# Replacements in a nanobody against a Clostridium DUF3783 protein

Target, a DUF3783 domain-containing protein from Clostridium: MENKSQVLIYGFTNDEISQIKETFNESKIPSILTLSESMAKMKINDIMEGKENLTDDTKLPDEKLVLFNNVSDKKIEKVIPAVIKISNKKPIFAVVTPVSINWSLKYLIEHMIDERSWYLKNNKK

Starting nanobody (VHH), numbered sequentially along its chain: QVQLVESGGALVQPGGSLRLSCAASGFTSDPLLMRWYRQAPGKEREWVAGMNSFLSRISYEDSVKGRFTISRDDARNTVYLQMNSLKPEDTAVYYCNVFSDDEYWGQGTQVTVSS

Co-folded model of the target and the binder:
Amino acid sequence: MENKSQVLIYGFTNDEISQIKETFNESKIPSILTLSESMAKMKINDIMEGKENLTDDTKLPDEKLVLFNNVSDKKIEKVIPAVIKISNKKPIFAVVTPVSINWSLKYLIEHMIDERSWYLKNNKK
Amino acid sequence: QVQLVESGGALVQPGGSLRLSCAASGFTSDPLLMRWYRQAPGKEREWVAGMNSFLSRISYEDSVKGRFTISRDDARNTVYLQMNSLKPEDTAVYYCNVFSDDEYWGQGTQVTVSS
């Protein structure tokens, strides 16, 4: 079964979301899902399937996320600089994998923060 | 200032090989995307290959997969494009492109594949 091409975004302002949607439309990325803190405990797969399991007792880190599902590398290479130019804070970029699709949104964001911290410590120039 | 200087372009017979180099200097931030593009006469510039640090990925345009290899020498701050099994349709000016805090381009190096 072929995965839908889509991008999940979190932590952007309304103005940034509008600009991101325009950029992604120009790059022929057909689906953008805007995530909210209420989805913190939901699995990525369940979010993409449109299921609801919302919560009001779970906080997400103050981060911006751009999560690609089944998007070609050519399109990804084009949109990353454009999103960085739109955003007032450098977003976390990631792809959905067979492993991460089963993670909760909270776990995914926290994992990416830990990975970024390790990367900066070991690759600082 | 940031500079990207491509070299290695040449005239080569079909089936031949070339290695392009892109020497990078003057960066104050680490390169996060390192790409090769090409532009044939009368055509738009097209993406060929990229190294993406955001996603820890190396990727290629379909028409060059299995023939071209992008690589990096950290010690020399140089990006390479190894081009094998060259075809006449690979004839183009090849440009190095780097994104760090901003996007930077080299001036290009000419590759011509012809008998």

The site combines a hydrophobic patch (helical Ile76, Ile80, Pro81 and Ile84, beside strand residues Phe93, Ala94 and Val95) with charged helical residues Asp73, Lys74 and Glu77. The nanobody covers the patch with Leu33, Phe54, Leu55 and Phe99, while its Arg35 and Arg57 pair with Glu77 and Asp73, respectively.

Every structure and outcome here comes from a computer model's assessment of the interface, not from measurement. Each variant is built from and compared with the reference, the best design so far. Replacements are always in the nanobody.

## Variant 1

Problem: With aspartate 30 to glycine, arginine 35 to leucine and serine 59 to arginine, does the nanobody hold on as well as before?

Solution: No, it is predicted to hold on far less well. In CDR1, leucine cannot reproduce Arg35's salt bridge and hydrogen bond to target Glu77. In CDR2, a long side chain replaces Ser59 beside target Asp73. The model finds no reliable pose, so the cause stays open.

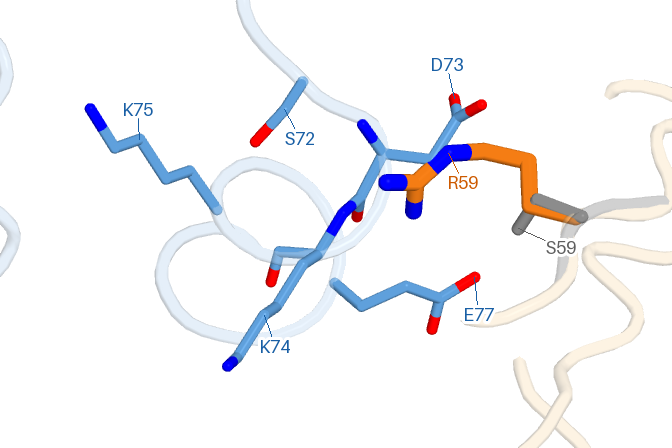
Serine 59 to arginine, laid onto the reference pose near Asp73, Lys74 and Glu77, with the old side chain gray, the new one orange and target residues blue. Dashes in these pictures mark polar contacts in a single prediction; the discussion ignores those that don't recur across predictions.

## Variant 2

Problem: What is the binding outcome of aspartate 30 to glutamate, arginine 35 to tyrosine, phenylalanine 54 to asparagine and phenylalanine 99 to valine?

Solution: Severely impaired binding is predicted, with no dependable placement. Phe54 covers target Ile80, Ile84 and Phe93, and Phe99 in CDR3 covers Pro81 and Ile84. Making one polar and the other smaller may expose the patch, though neither change is tested alone.

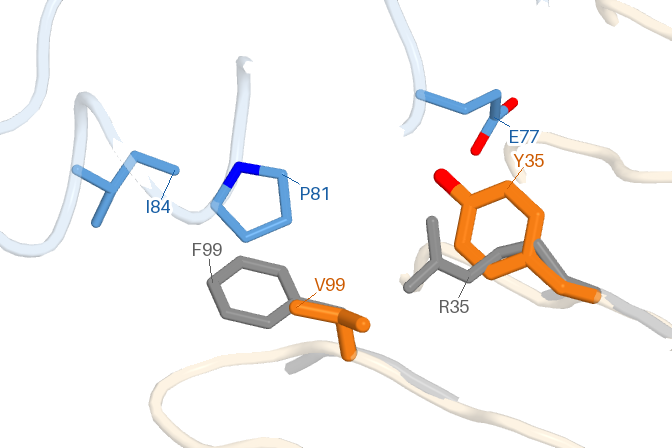
Arginine 35 to tyrosine and phenylalanine 99 to valine, laid onto the reference pose by Glu77, Pro81 and Ile84.

## Variant 3

Problem: Might leucine 32 to glutamate, serine 59 to threonine and phenylalanine 99 to asparagine weaken binding?

Solution: Yes, much poorer binding is expected, and the pose is uncertain. Leu32 only grazes target Lys90, and threonine resembles serine. Losing the ring against target Pro81 and Ile84 is a plausible, unproven cause.

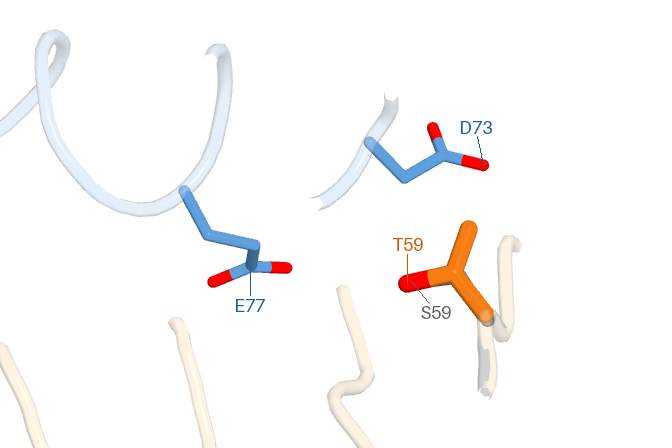
Serine 59 to threonine, laid onto the reference pose beside Asp73 and Glu77.

## Variant 4

Problem: Should leucine 33 to isoleucine, phenylalanine 54 to tyrosine and arginine 57 to asparagine go into affinity maturation?

Solution: No, they seem to undermine predicted binding badly. Asparagine cannot keep Arg57's salt bridge to target Asp73, tyrosine brings a hydroxyl to the hydrophobic patch, and isoleucine alters the shape facing Pro81. Without a trustworthy pose, any could be responsible.

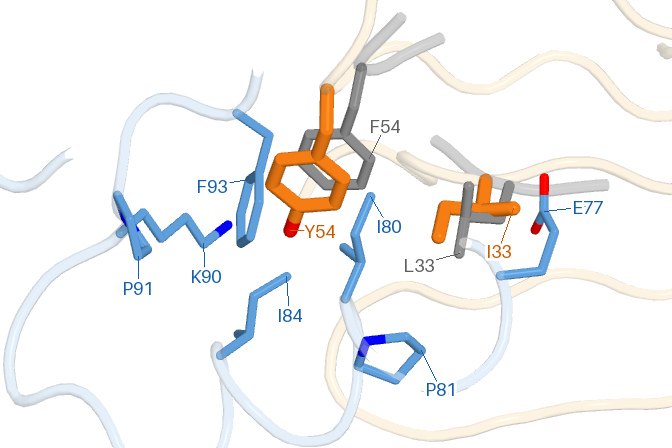
Phenylalanine 54 to tyrosine and leucine 33 to isoleucine, near Ile80, Pro81, Ile84 and Phe93.

## Variant 5

Problem: Asparagine 52 to phenylalanine, phenylalanine 54 to tryptophan and serine 59 to arginine: keep, cut or indifferent?

Solution: Indifferent; predicted binding is about flat, and the reference stays. Phe52 lies against target Asp73, Ile76, Glu77 and Ile80, which Asn52 hardly reached. Trp54 extends to Phe68, and Arg59 pairs with Glu77. However, the pose shifts, Arg35 loses its hydrogen bond to the Glu77 backbone, and framework Trp47 leaves target Lys74. Gains and losses may cancel.

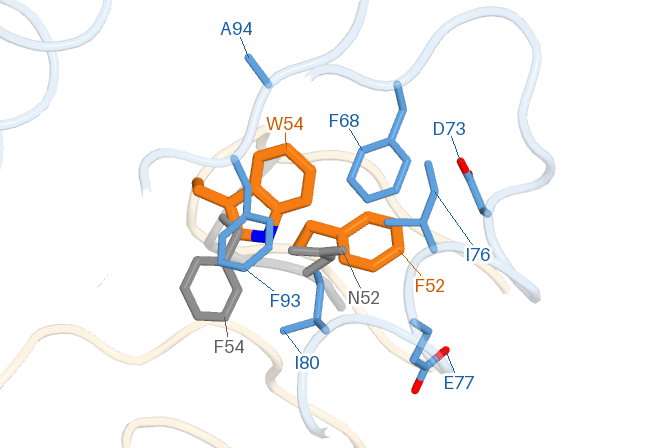
Phenylalanine 54 to tryptophan and asparagine 52 to phenylalanine, among Phe68, Ile76, Ile80 and Phe93.

## Variant 6

Problem: With glycine 50 to serine, serine 53 to glutamate, serine 56 to tyrosine and glutamate 103 to aspartate, does the nanobody hold on as well?

Solution: Yes, it is predicted to hold on better, and this becomes the reference. Ser50 hydrogen-bonds to target Glu77. Positions 53 and 56, previously without steady partners, now reach Tyr119 on a target helix: Glu53 forms a hydrogen bond and Tyr56 rests against it. Asp103 makes no lasting contact. The wider CDR2 footprint probably helps, although credit belongs to the set.

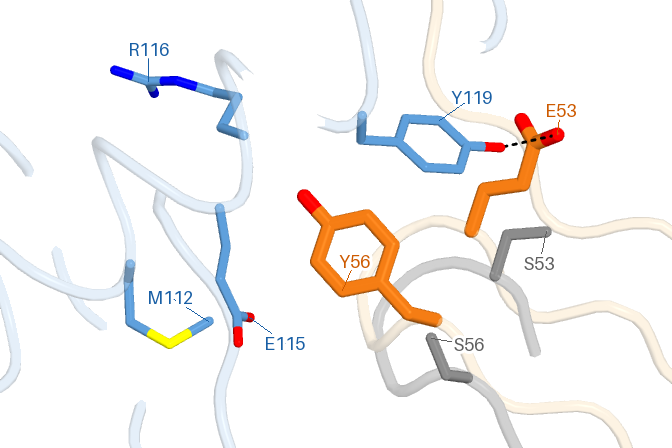
Serine 56 to tyrosine and serine 53 to glutamate, near Glu115, Arg116 and Tyr119.

## Variant 7

Problem: How would you characterise the outcome of leucine 32 to aspartate, arginine 35 to glutamine and phenylalanine 54 to leucine?

Solution: Improved binding is predicted, and all three are carried forward. Asp32 gains a salt bridge to Lys90 in a target loop. Gln35 gives up the bridge to Glu77, and Leu54 keeps Phe93 but releases Ile80 and Ile84. Nanobody Trp47 settles against Asp73, Lys74 and Glu77, while Ser50 loses its hydrogen bond. The new charge pair and framework contacts may outweigh the losses.

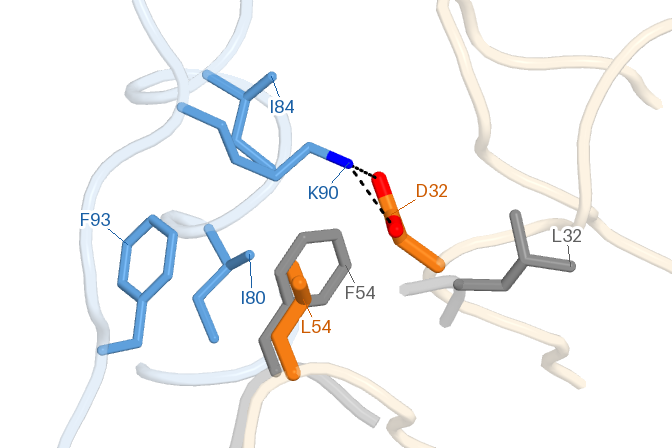
Phenylalanine 54 to leucine and leucine 32 to aspartate, with Ile80, Ile84, Lys90 and Phe93.

## Variant 8

Problem: Might phenylalanine 99 to tyrosine make the nanobody bind more poorly?

Solution: Yes, far poorer binding is expected. The ring still meets target Pro81 and Ile84 but loses Lys85. Only a hydroxyl is added, which suggests a snug, nonpolar site that tolerates little extra bulk or polarity.

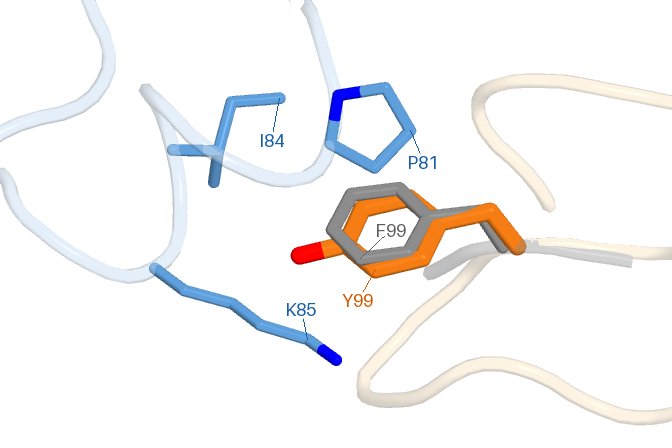
Phenylalanine 99 to tyrosine beside Pro81, Ile84 and Lys85.

## Variant 9

Problem: Should glutamate 53 to proline, serine 59 to arginine, phenylalanine 99 to tryptophan and aspartate 102 to asparagine be taken forward?

Solution: No, predicted binding suffers greatly, and no pose is convincing. In the reference, Glu53 hydrogen-bonds to target Tyr119, Ser59 hydrogen-bonds to Glu77, and Asp102 pairs with Lys85. All three side chains change while the ring at 99 grows, so the causes cannot be separated.

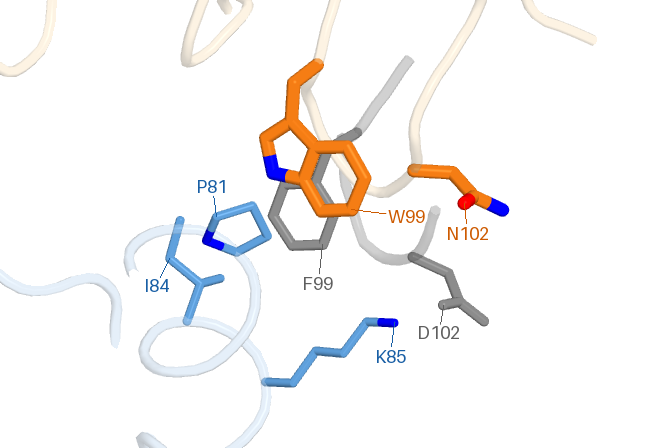
Phenylalanine 99 to tryptophan and aspartate 102 to asparagine, near Pro81, Ile84 and Lys85.

## Variant 10

Problem: Tyrosine 56 to tryptophan, aspartate 102 to tyrosine and aspartate 103 to tyrosine: keep, cut or indifferent?

Solution: Cut; predicted binding worsens sharply. Trp56 spreads from target Tyr119 to Glu115 and Arg116, and Tyr103 touches Pro81. Both CDR3 aspartates, however, had salt bridges to target Lys85, and the added surface apparently cannot repay their loss.

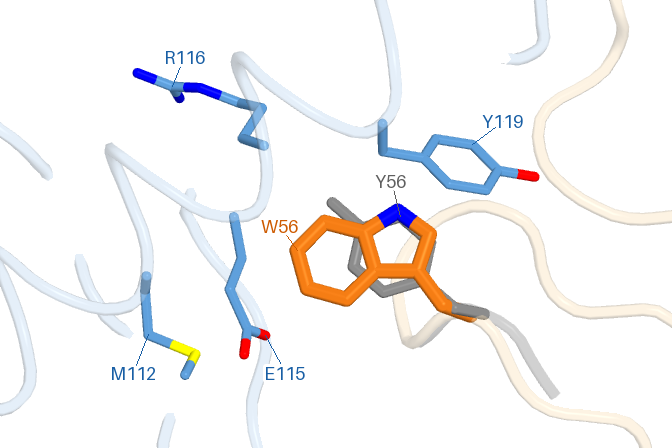
Tyrosine 56 to tryptophan beside Glu115, Arg116 and Tyr119.

## Variant 11

Problem: With leucine 33 to alanine, arginine 57 to glutamate, serine 59 to isoleucine and aspartate 102 to proline, does the nanobody hold on as well?

Solution: No, its predicted hold is far weaker, and its placement unresolved. Arg57 now bridges target Asp73 and Glu77, so glutamate would probably be repelled. The other replacements remove bulk at Pro81, a hydroxyl at Glu77 and a charge at Lys85, and may also contribute.

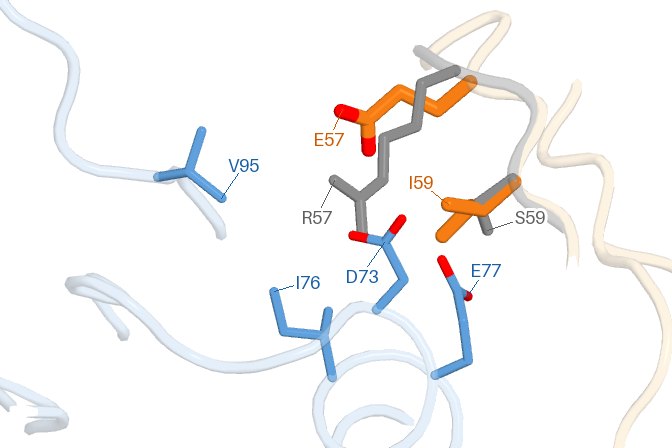
Arginine 57 to glutamate and serine 59 to isoleucine, laid onto the reference pose near Asp73 and Glu77.

## Variant 12

Problem: What is the binding outcome of asparagine 52 to serine?

Solution: Strongly impaired binding is predicted. In this reference, Asn52 in CDR2 lies against target Glu77 and hydrogen-bonds to it. Serine makes no steady contact, presumably because it is too short.

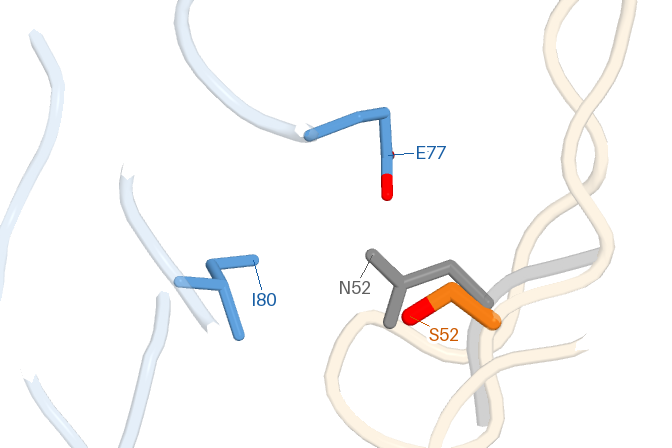
Asparagine 52 to serine beside Glu77 and Ile80.

## Variant 13

Problem: Might isoleucine 58 to threonine weaken binding?

Solution: No, the variant is expected to bind better, and it becomes the reference. Neither side chain at this CDR2 position steadily touches the target, so contacts do not explain the gain.

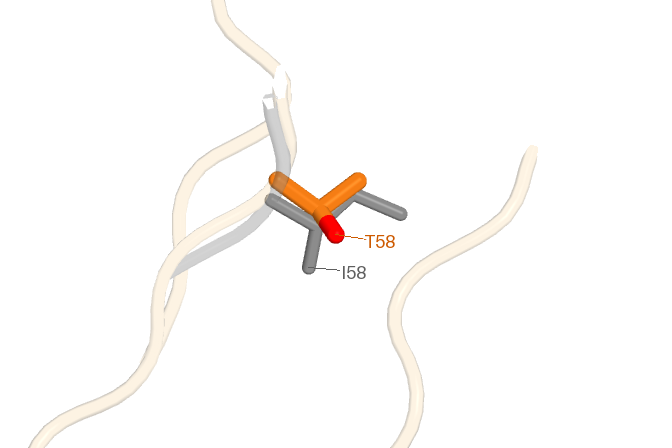
Isoleucine 58 to threonine, with no target residue close enough to draw.

## Variant 14

Problem: Should tyrosine 56 to lysine go into affinity maturation?

Solution: No, it seems to undermine predicted binding. Lysine keeps target Tyr119 but loses Glu115, despite their opposite charges. The nanobody's Glu53 also loses its hydrogen bond to Tyr119, and its Arg57 the bridge to Glu77. Tyrosine's ring may help hold these neighbours in place.

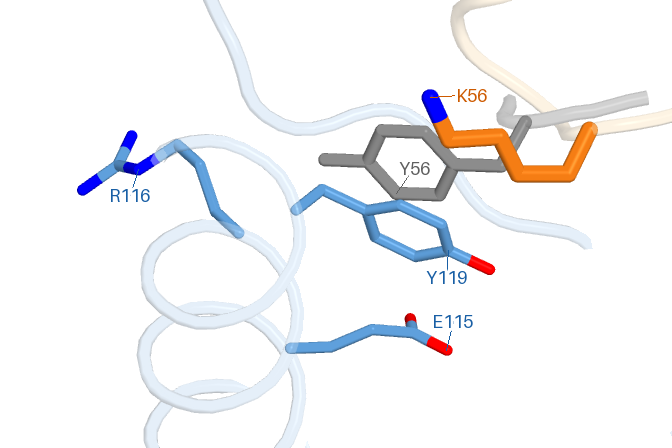
Tyrosine 56 to lysine near Glu115, Arg116 and Tyr119.

## Variant 15

Problem: Glutamate 53 to tyrosine, tyrosine 56 to methionine and serine 59 to lysine: keep, cut or indifferent?

Solution: Cut; predicted binding falls steeply. Met56 preserves contact with target Glu115 and Tyr119. Tyr53 touches Tyr119 without hydrogen-bonding, and Lys59 stays against Asp73 but lacks serine's bond to Glu77. The lost hydrogen bonds are a likely cost.

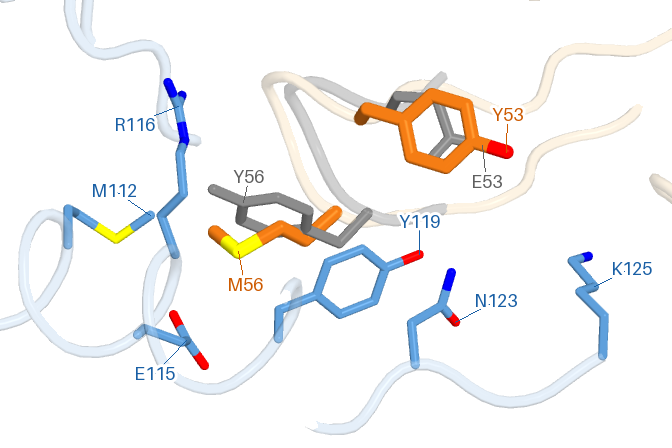
Tyrosine 56 to methionine and glutamate 53 to tyrosine, around Glu115, Arg116 and Tyr119.

## Variant 16

Problem: With aspartate 30 to alanine, tyrosine 56 to tryptophan and aspartate 103 to glutamate, does the nanobody hold on as well?

Solution: No, it is predicted to hold on less well. Trp56 adds contact with target Arg116, but Glu103 loses the Lys85 bridge despite keeping its charge, and Ala30 loses a faint touch on Lys125. No single cause is isolated.

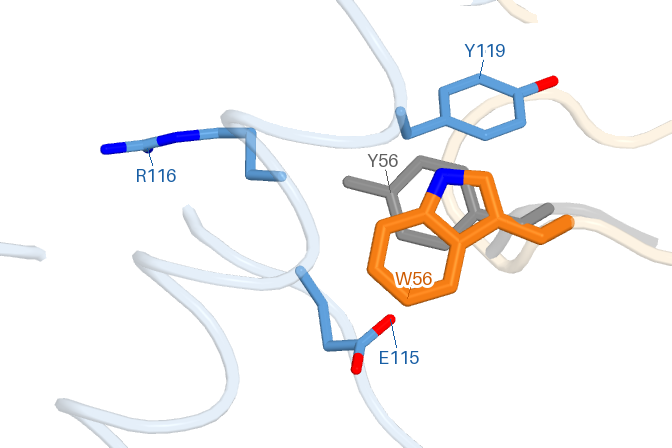
Tyrosine 56 to tryptophan with Glu115, Arg116 and Tyr119.

## Variant 17

Problem: How would you characterise the outcome of aspartate 103 to methionine?

Solution: Essentially unchanged binding is predicted, so the reference stays. Methionine trades the salt bridge to target Lys85 for nonpolar contact with Pro81. That contact may compensate, or Asp102 may be partner enough for Lys85.

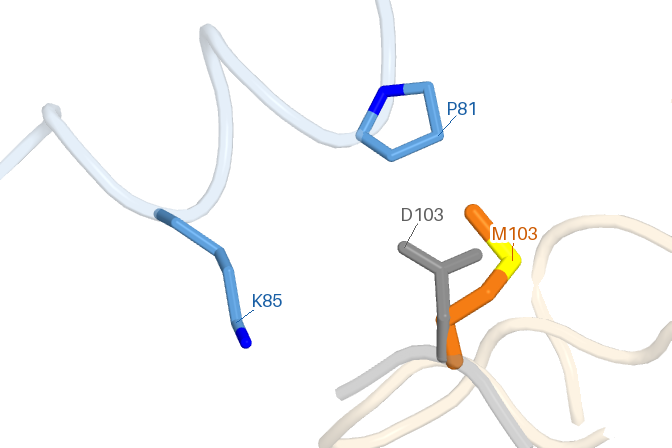
Aspartate 103 to methionine near Pro81 and Lys85.

## What this target wants

The best design is variant 13, which also carries the replacements of variants 6 and 7. It has a confidently modelled interface and is predicted to bind far better than the start.

Final nanobody: QVQLVESGGALVQPGGSLRLSCAASGFTSDPDLMQWYRQAPGKEREWVASMNELLYRTSYEDSVKGRFTISRDDARNTVYLQMNSLKPEDTAVYYCNVFSDDDYWGQGTQVTVSS

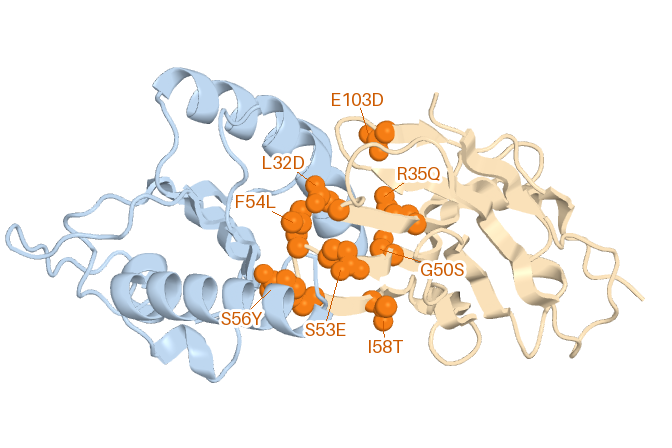
The final complex, with the target pale blue, the nanobody pale orange and side chains that differ from the start as orange spheres.

On the hydrophobic patch, the predictions favor nonpolar side chains: Leu33 at target Pro81, Leu54 and Leu55 at Phe93, and above all Phe99 across Pro81, Ile84 and Lys85. Even tyrosine at 99 is costly.

At target Asp73 and Glu77, they favor the nanobody's positive Arg57, hydrogen-bonding Asn52 and Ser59, and close contact from Trp47 and Ser50. Position 35 need not be charged.

At the edges, they favor Glu53 and aromatic Tyr56 against target Tyr119, Asp32 opposite Lys90, and Asp102 opposite Lys85, with position 103 accepting aspartate or methionine. Thr58 helps without direct contact. Much of this evidence comes from grouped replacements.

The predictions argue against serine at 52 and lysine at 56 and, less directly, against removing Arg57's positive charge, dropping both CDR3 aspartates, or adding bulk at the expense of existing hydrogen bonds.